# Fitting a helical minibinder to a nucleotidyltransferase domain

How can one binder cover exposed leucines and tyrosines while satisfying the arginines, aspartates and backbone groups around them? That is the problem posed by this site on a nucleotidyltransferase domain-containing protein from Eubacteriales.

Target sequence: MAKLTKQEQKALDKVINHLTKVCYDQLVSVILYGSKARGNITKDSDIDLLVLVRDRNEIDRDRLYDFLLDDGIDYSLNFSLNIYDVREFQRLSAVKAPFAMNVMEEGETLWTN

Starting binder: NRLATKAETRQFFDDLLKSLKETVLEAVKEGAGRSALLGIYDQHAMALVSFFRKNRIKDAELRTGFFLLLRQMFAFVLQQIAENQ

Co-folded model of the target and the binder:
Amino acid sequence: MAKLTKQEQKALDKVINHLTKVCYDQLVSVILYGSKARGNITKDSDIDLLVLVRDRNEIDRDRLYDFLLDDGIDYSLNFSLNIYDVREFQRLSAVKAPFAMNVMEEGETLWTN
Amino acid sequence: NRLATKAETRQFFDDLLKSLKETVLEAVKEGAGRSALLGIYDQHAMALVSFFRKNRIKDAELRTGFFLLLRQMFAFVLQQIAENQ
Repeated sequence: MAKLTKQEQKALDKVINHLTKVCYDQLVSVILYGSKARGNITKDSDIDLLVLVRDRNEIDRDRLYDFLLDDGIDYSLNFSLNIYDVREFQRLSAVKAPFAMNVMEEGETLWTN
Repeated sequence: NRLATKAETRQFFDDLLKSLKETVLEAVKEGAGRSALLGIYDQHAMALVSFFRKNRIKDAELRTGFFLLLRQMFAFVLQQIAENQ
């Protein structure tokens, strides 16, 4: 089970809200993985997010990156967004690629369409 | 945690550009399509975002310049691959 501080959850809620606005119908799900999903709460560990979309070519990248650099997103927190087409992630899962297996074993879905 | 110096910032970015070039070239050799190549670009762009956040780099002109150079490297590598077809 993921253990996030109130500060981390507040920032994560802002990131997810902006992902829904930037990606609109392209956003399929947002999954927390990595050390935070495993419950390893260290001071400097990243908040690792897998962002599954329908077509990565349709994402407004400039708007997405501008948002992540907004002063309203607590700069003391370390976010890592990994953006994948849902079909590509499904293919990686089917062939048991290590990254996909780690996400399937430890990931926590934070938002789904 | 200690903020990166100007020299460390330059070194990080030089390494990032080299990594983008090498990773895209290797992916093309392995048959990667456009969507996968954009994924590689996104991974490098996110590394740049993380670097700016960790180091409190808020200068908009500097950030825009680094993103422009990153996009230019990506386009340059894709053009080289097309010319060698």

The 85-residue binder meets the site with its second and third helices and the loop between them. All structures and binding effects here are computed rather than measured, and may be mistaken.

Each trial alters the parent, the best binder so far. Substitutions carry forward only where stated.

## Trial 1

Q: Do tyrosine in place of Ala36 and glutamate in place of Arg53 strengthen, weaken or preserve binding?

A: They weaken it greatly, by this prediction. In helix 2, Ala36 only grazes the target, whereas Arg53 hydrogen-bonds to the backbone of target Leu68, Ile73, Asp74 and Leu77. Glutamate cannot donate such bonds, a plausible cause, but the variant has no reliable pose and the two substitutions cannot be separated.

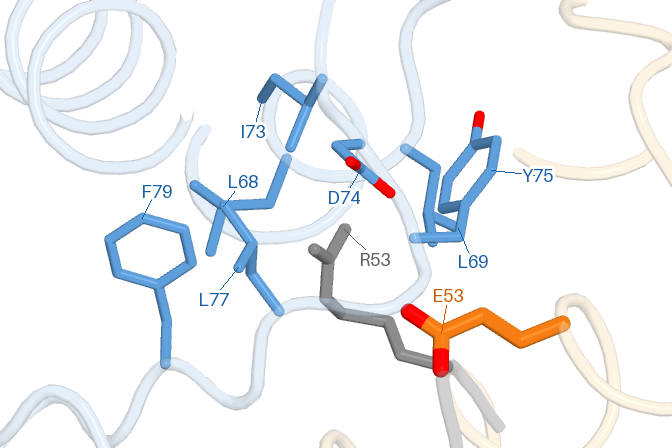
Glutamate (orange) in place of Arg53 (gray), with target residues including Leu68, Ile73, Asp74 and Leu77 (blue). Here and below, any dashes link polar atoms that lie close in one sampled model; a bond that most other predictions lack is treated as absent in the text.

## Trial 2

Q: Does the variant with leucine in place of Phe52 outperform the parent?

A: No, they are predicted to perform alike. Either side chain rests against target Leu69 from helix 2, suggesting that this hydrophobic contact needs no aromatic ring.

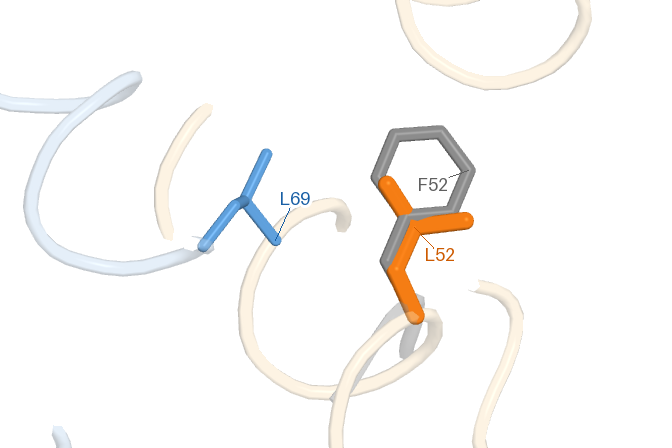
Leucine in place of Phe52, beside target Leu69.

## Trial 3

Q: Does tryptophan in place of Met46 push affinity up or down?

A: Down, as modelled. From mid-helix 2, Met46 touches target Tyr65, Leu68, Ser80 and Leu81. Tryptophan adds target Phe79, but binder Val49 and Arg63 lose target Leu69. Its bulk may disturb the neighbouring fit.

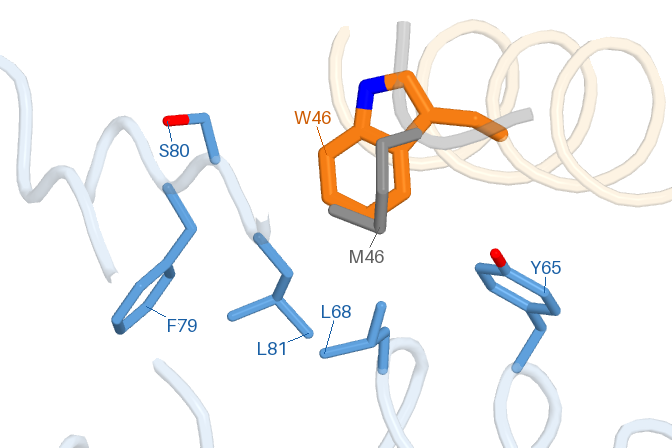
Tryptophan in place of Met46, among target Tyr65, Leu68, Phe79, Ser80 and Leu81.

## Trial 4

Q: With tryptophan in place of Leu38, how does the binder compare with the parent?

A: It is predicted to bind better, and becomes the parent. Both helix 2 side chains lie against target Asn57 and Arg61, but the broad indole probably covers the arginine more effectively. Binder Tyr41 also gains contact with target Arg61 and Tyr65.

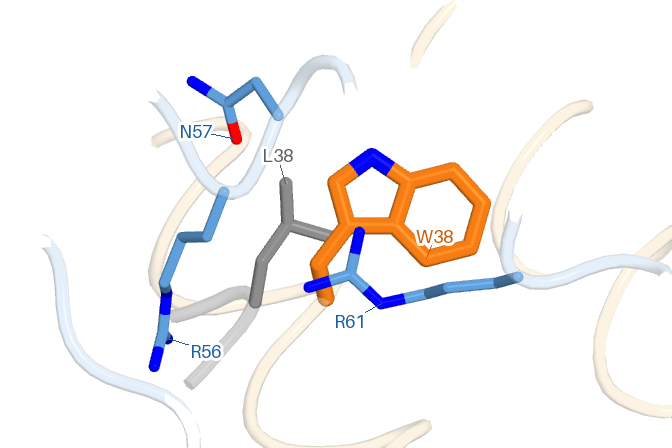
Tryptophan in place of Leu38, near target Arg56, Asn57 and Arg61.

## Trial 5

Q: Does glutamate in place of Tyr41 strengthen, weaken or preserve binding?

A: It weakens binding, by this estimate. This helix 2 position trades packing against target Arg61 and Tyr65 for salt bridges to target Arg56 and Arg61. The pose shifts, and binder Trp38 leaves target Asn57 and Arg61. The new charge pairs apparently fail to repay the lost packing.

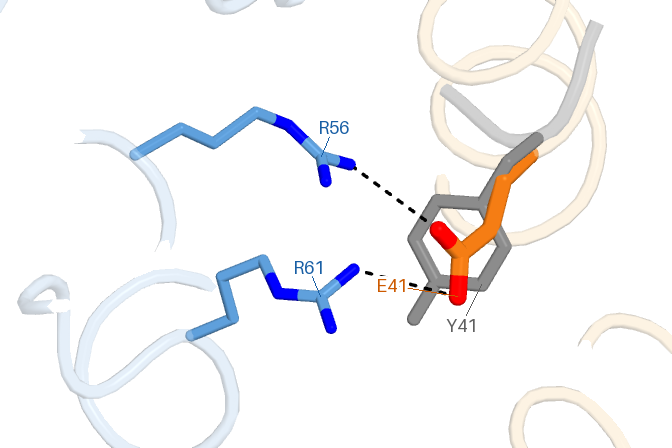
Glutamate in place of Tyr41, near target Arg56 and Arg61, with the parent overlaid on the new pose.

## Trial 6

Q: Does the variant with valine in place of Ser50 and tryptophan in place of Phe67 outperform the parent?

A: No, it is predicted to underperform. Position 50 makes no lasting target contact in either design. In helix 3, Phe67 touches target Asp66, while tryptophan also hydrogen-bonds to it and reaches target Asp62 and Tyr65. Losses elsewhere, including binder Tyr41 against target Tyr65, may outweigh this, though neither substitution can be blamed alone.

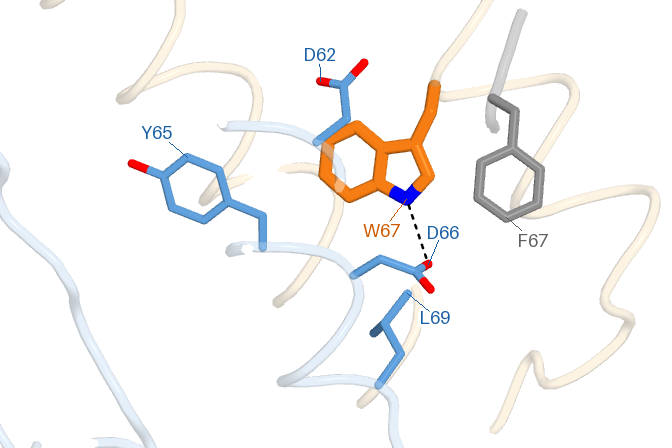
Tryptophan in place of Phe67, near target Asp62, Tyr65 and Asp66, with the parent overlaid on the new pose.

## Trial 7

Q: Does isoleucine in place of Phe67 push affinity up or down?

A: Neither direction, the prediction suggests. The contact moves from target Asp66 to Leu69, a natural partner for isoleucine, but binder Phe66 loses that same leucine. Gains and losses seem to cancel.

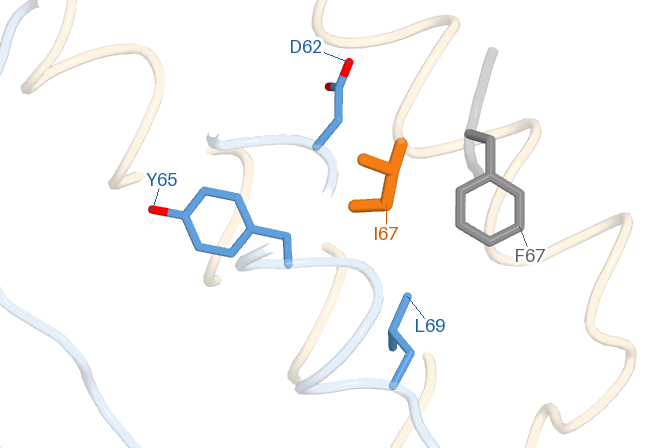
Isoleucine in place of Phe67, near target Asp62, Tyr65 and Leu69, with the parent overlaid on the new pose.

## Trial 8

Q: With glutamine in place of Ala45, how does the binder compare with the parent?

A: It is predicted to bind far worse. Both residues meet target Tyr65 from helix 2, but with glutamine, binder Trp38 and Tyr41 lose target Arg61. There is probably room here for little more than a methyl group.

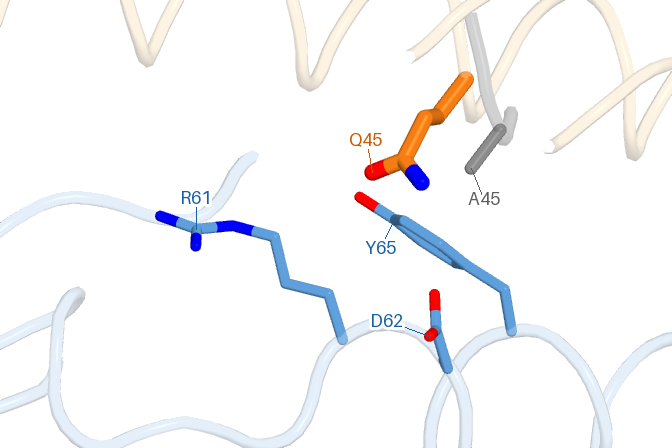
Glutamine in place of Ala45, near target Arg61, Asp62 and Tyr65.

## Trial 9

Q: Does isoleucine in place of Met46 strengthen, weaken or preserve binding?

A: It weakens binding sharply, by this estimate. Isoleucine keeps target Tyr65 and Leu81 but misses Ser80. That loss hardly explains so large a drop, though a shorter, branched side chain may fit poorly where methionine can bend.

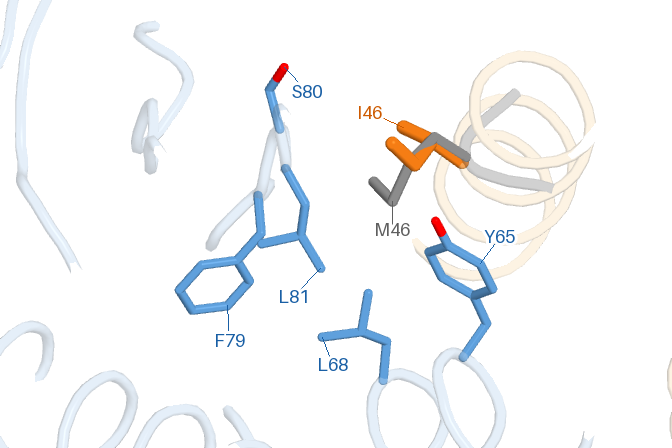
Isoleucine in place of Met46, with target Tyr65, Ser80 and Leu81.

## Trial 10

Q: Does the variant with phenylalanine in place of Met46 outperform the parent?

A: No, it underperforms in the prediction. The ring keeps target Ser80 but loses Tyr65 and Leu81, and binder Asp42 loses its hydrogen bond to target Tyr65. Hydrophobicity without methionine's shape appears insufficient.

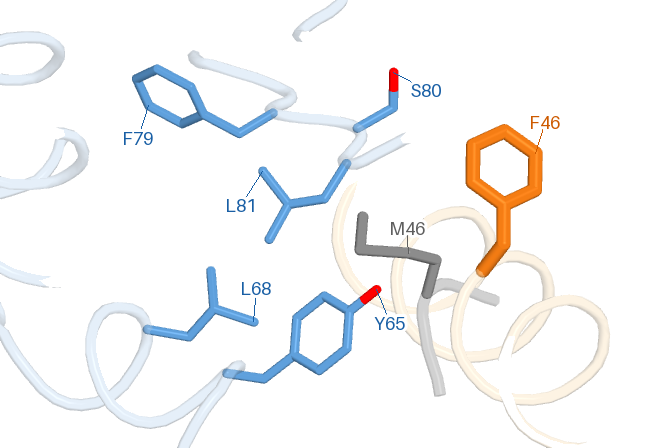
Phenylalanine in place of Met46, with target Tyr65, Ser80 and Leu81.

## Trial 11

Q: Does lysine in place of Arg34 push affinity up or down?

A: Up, as computed, so Lys34 joins Trp38 in the parent. Both side chains are positive and touch target Asn57 from the start of helix 2. The contacts are unchanged and do not explain the gain.

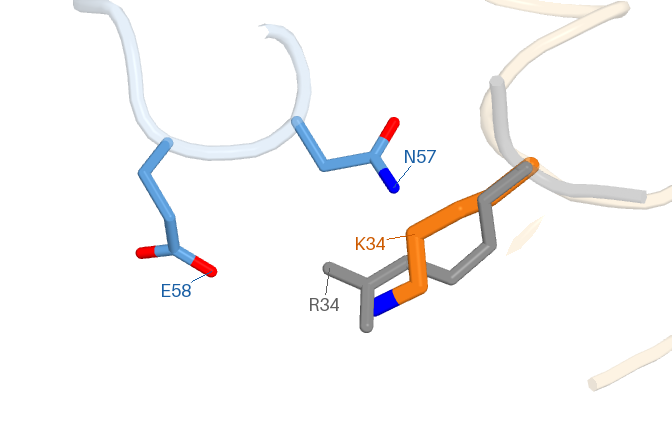
Lysine in place of Arg34, near target Asn57 and Glu58.

## Trial 12

Q: With alanine in place of Phe66 and isoleucine in place of Phe67, how does the binder compare with the parent?

A: It is expected to bind better, and both substitutions carry forward. Ala66 keeps target Leu69 and gives up Asp66, which binder position 67 still touches. Binder Leu48 and Val49 gain target Leu69, and binder Met46 gains target Phe79. Trimming helix 3 may let helix 2 settle against this patch. Ile67 alone is neutral in trial 7, but Ala66 is untested alone, so the credit stays with the pair.

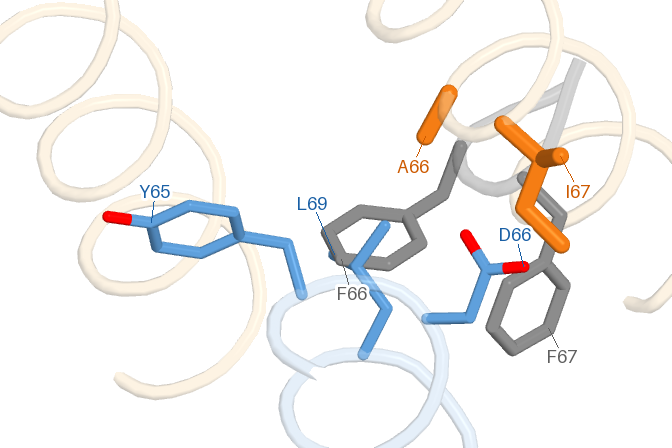
Alanine in place of Phe66 and isoleucine in place of Phe67, near target Tyr65, Asp66 and Leu69.

## Trial 13

Q: Does glutamate in place of Lys34 strengthen, weaken or preserve binding?

A: It weakens binding, by this estimate. Glutamate still touches target Asn57 and even adds a hydrogen bond, but binder Met46 and Arg53 lose target Phe79. Negative charge may also be unwelcome near target Glu58.

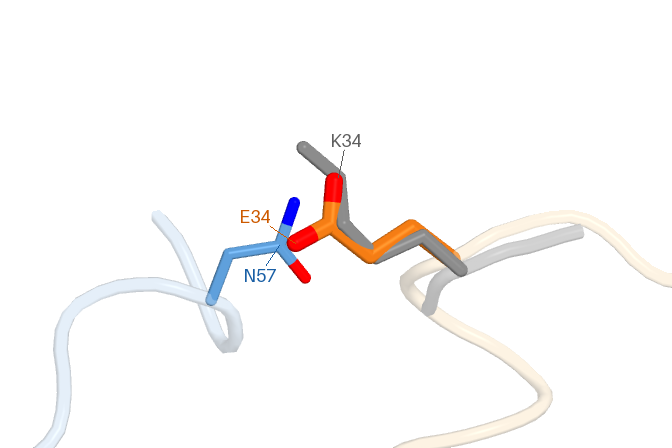
Glutamate in place of Lys34, beside target Asn57.

## Trial 14

Q: Does the variant with glutamine in place of Met46 outperform the parent?

A: No, it is modelled as underperforming. Glutamine hydrogen-bonds to target Tyr65 and the Leu81 backbone, but loses Phe79. Although it resembles methionine in shape, those bonds may not repay the cost of stripping water from its amide.

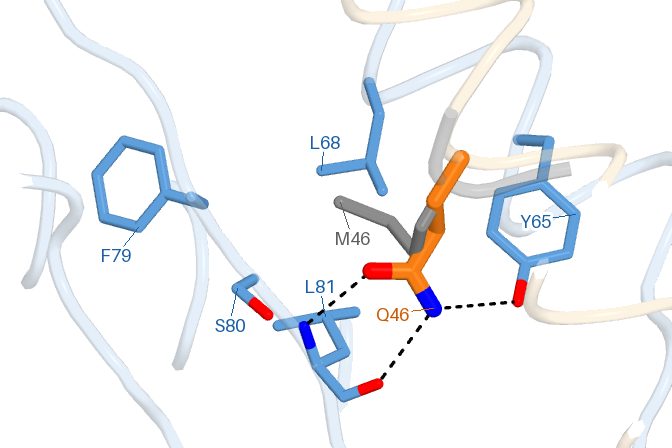
Glutamine in place of Met46, with target Tyr65, Phe79 and Leu81.

## Trial 15

Q: Does isoleucine in place of Arg53 push affinity up or down?

A: Far down, in the prediction. Arg53 lies against target Ile73, Tyr75 and Phe79 and hydrogen-bonds to the backbone of Asp74 and Leu77. Isoleucine touches only target Gly72. Consistent with trial 1, this target loop seems to need a long hydrogen-bond donor.

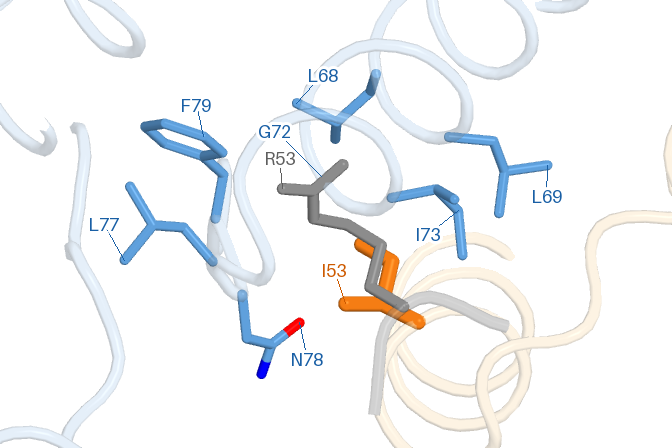
Isoleucine in place of Arg53, with target Gly72, Ile73, Leu77 and Phe79.

## Trial 16

Q: With lysine in place of both Arg10 and Ile67, how does the binder compare with the parent?

A: It is predicted to bind much worse. Position 10, in helix 1, has no persistent target contact either way. Lys67 forms a salt bridge with target Asp66 and touches Leu69, but binder Tyr41, Met46 and Leu48 each lose packing. A charge beside the hydrophobic patch may be costly, although the substitutions are not tested separately.

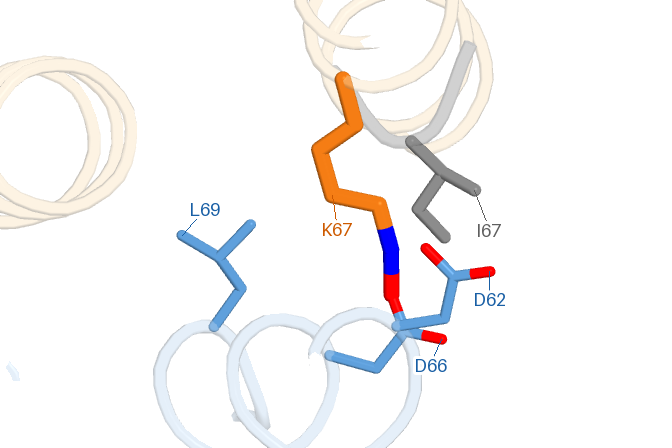
Lysine in place of Ile67, near target Asp62, Asp66 and Leu69.

## Trial 17

Q: Does tryptophan in place of Asp42 strengthen, weaken or preserve binding?

A: It weakens binding greatly, by this estimate. From helix 2, Asp42 forms a salt bridge with target Arg61 and a hydrogen bond with Tyr65. Tryptophan instead reaches target Asn82 and Ile83, bonding to the latter's backbone, while binder Ser35 loses its hydrogen bonds to target Arg56. The new contacts apparently cannot replace that polar network.

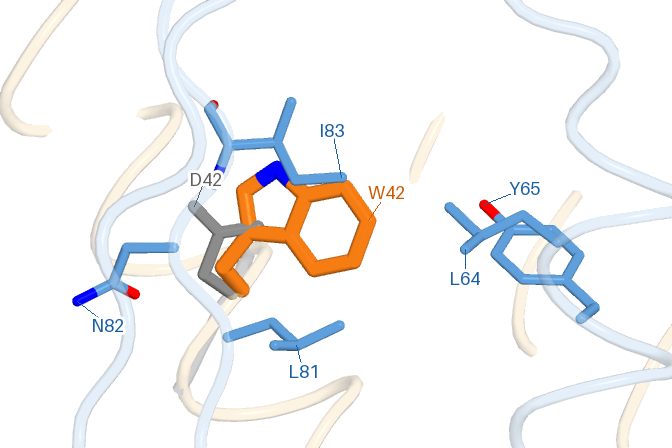
Tryptophan in place of Asp42, near target Tyr65, Asn82 and Ile83, with the parent overlaid on the new pose.

## What this target wants

The best design comes from trial 12 and carries Lys34, Trp38, Ala66 and Ile67. It is predicted to bind far better than the starting design, through a confidently modelled interface.

Final binder: NRLATKAETRQFFDDLLKSLKETVLEAVKEGAGKSALWGIYDQHAMALVSFFRKNRIKDAELRTGAILLLRQMFAFVLQQIAENQ

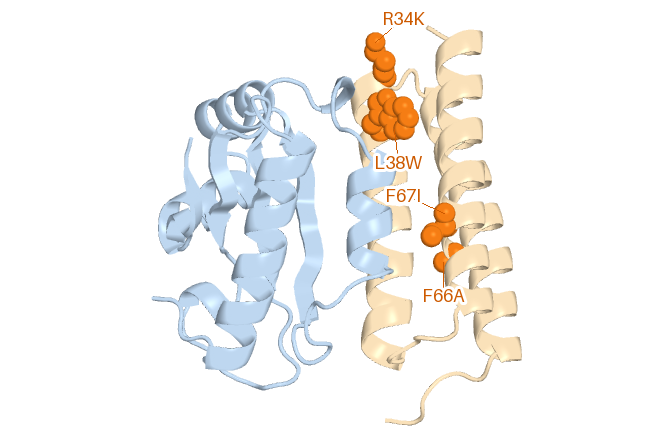
The final complex, with the target pale blue, the binder pale orange and side chains that differ from the start as orange spheres.

The predictions favor an interface carried by binder helix 2: acidic Asp42 for target Arg61 and Tyr65, small Ala45 against that tyrosine, flexible, nonpolar Met46 between it and the target's strand, and Arg53 donating hydrogen bonds to the target's loop backbone. They also favor lysine at binder position 34, aromatic rings at 38 and 41 against target Arg61, and smaller nonpolar residues at binder positions 66 and 67 together. Position 52 accepts leucine or phenylalanine.

They disfavor glutamate at 34 or 41, added bulk at 42 or 45, branched, aromatic or polar replacements at 46, and removal of Arg53. A new salt bridge or hydrogen bond is no sure gain here, especially when it costs packing elsewhere.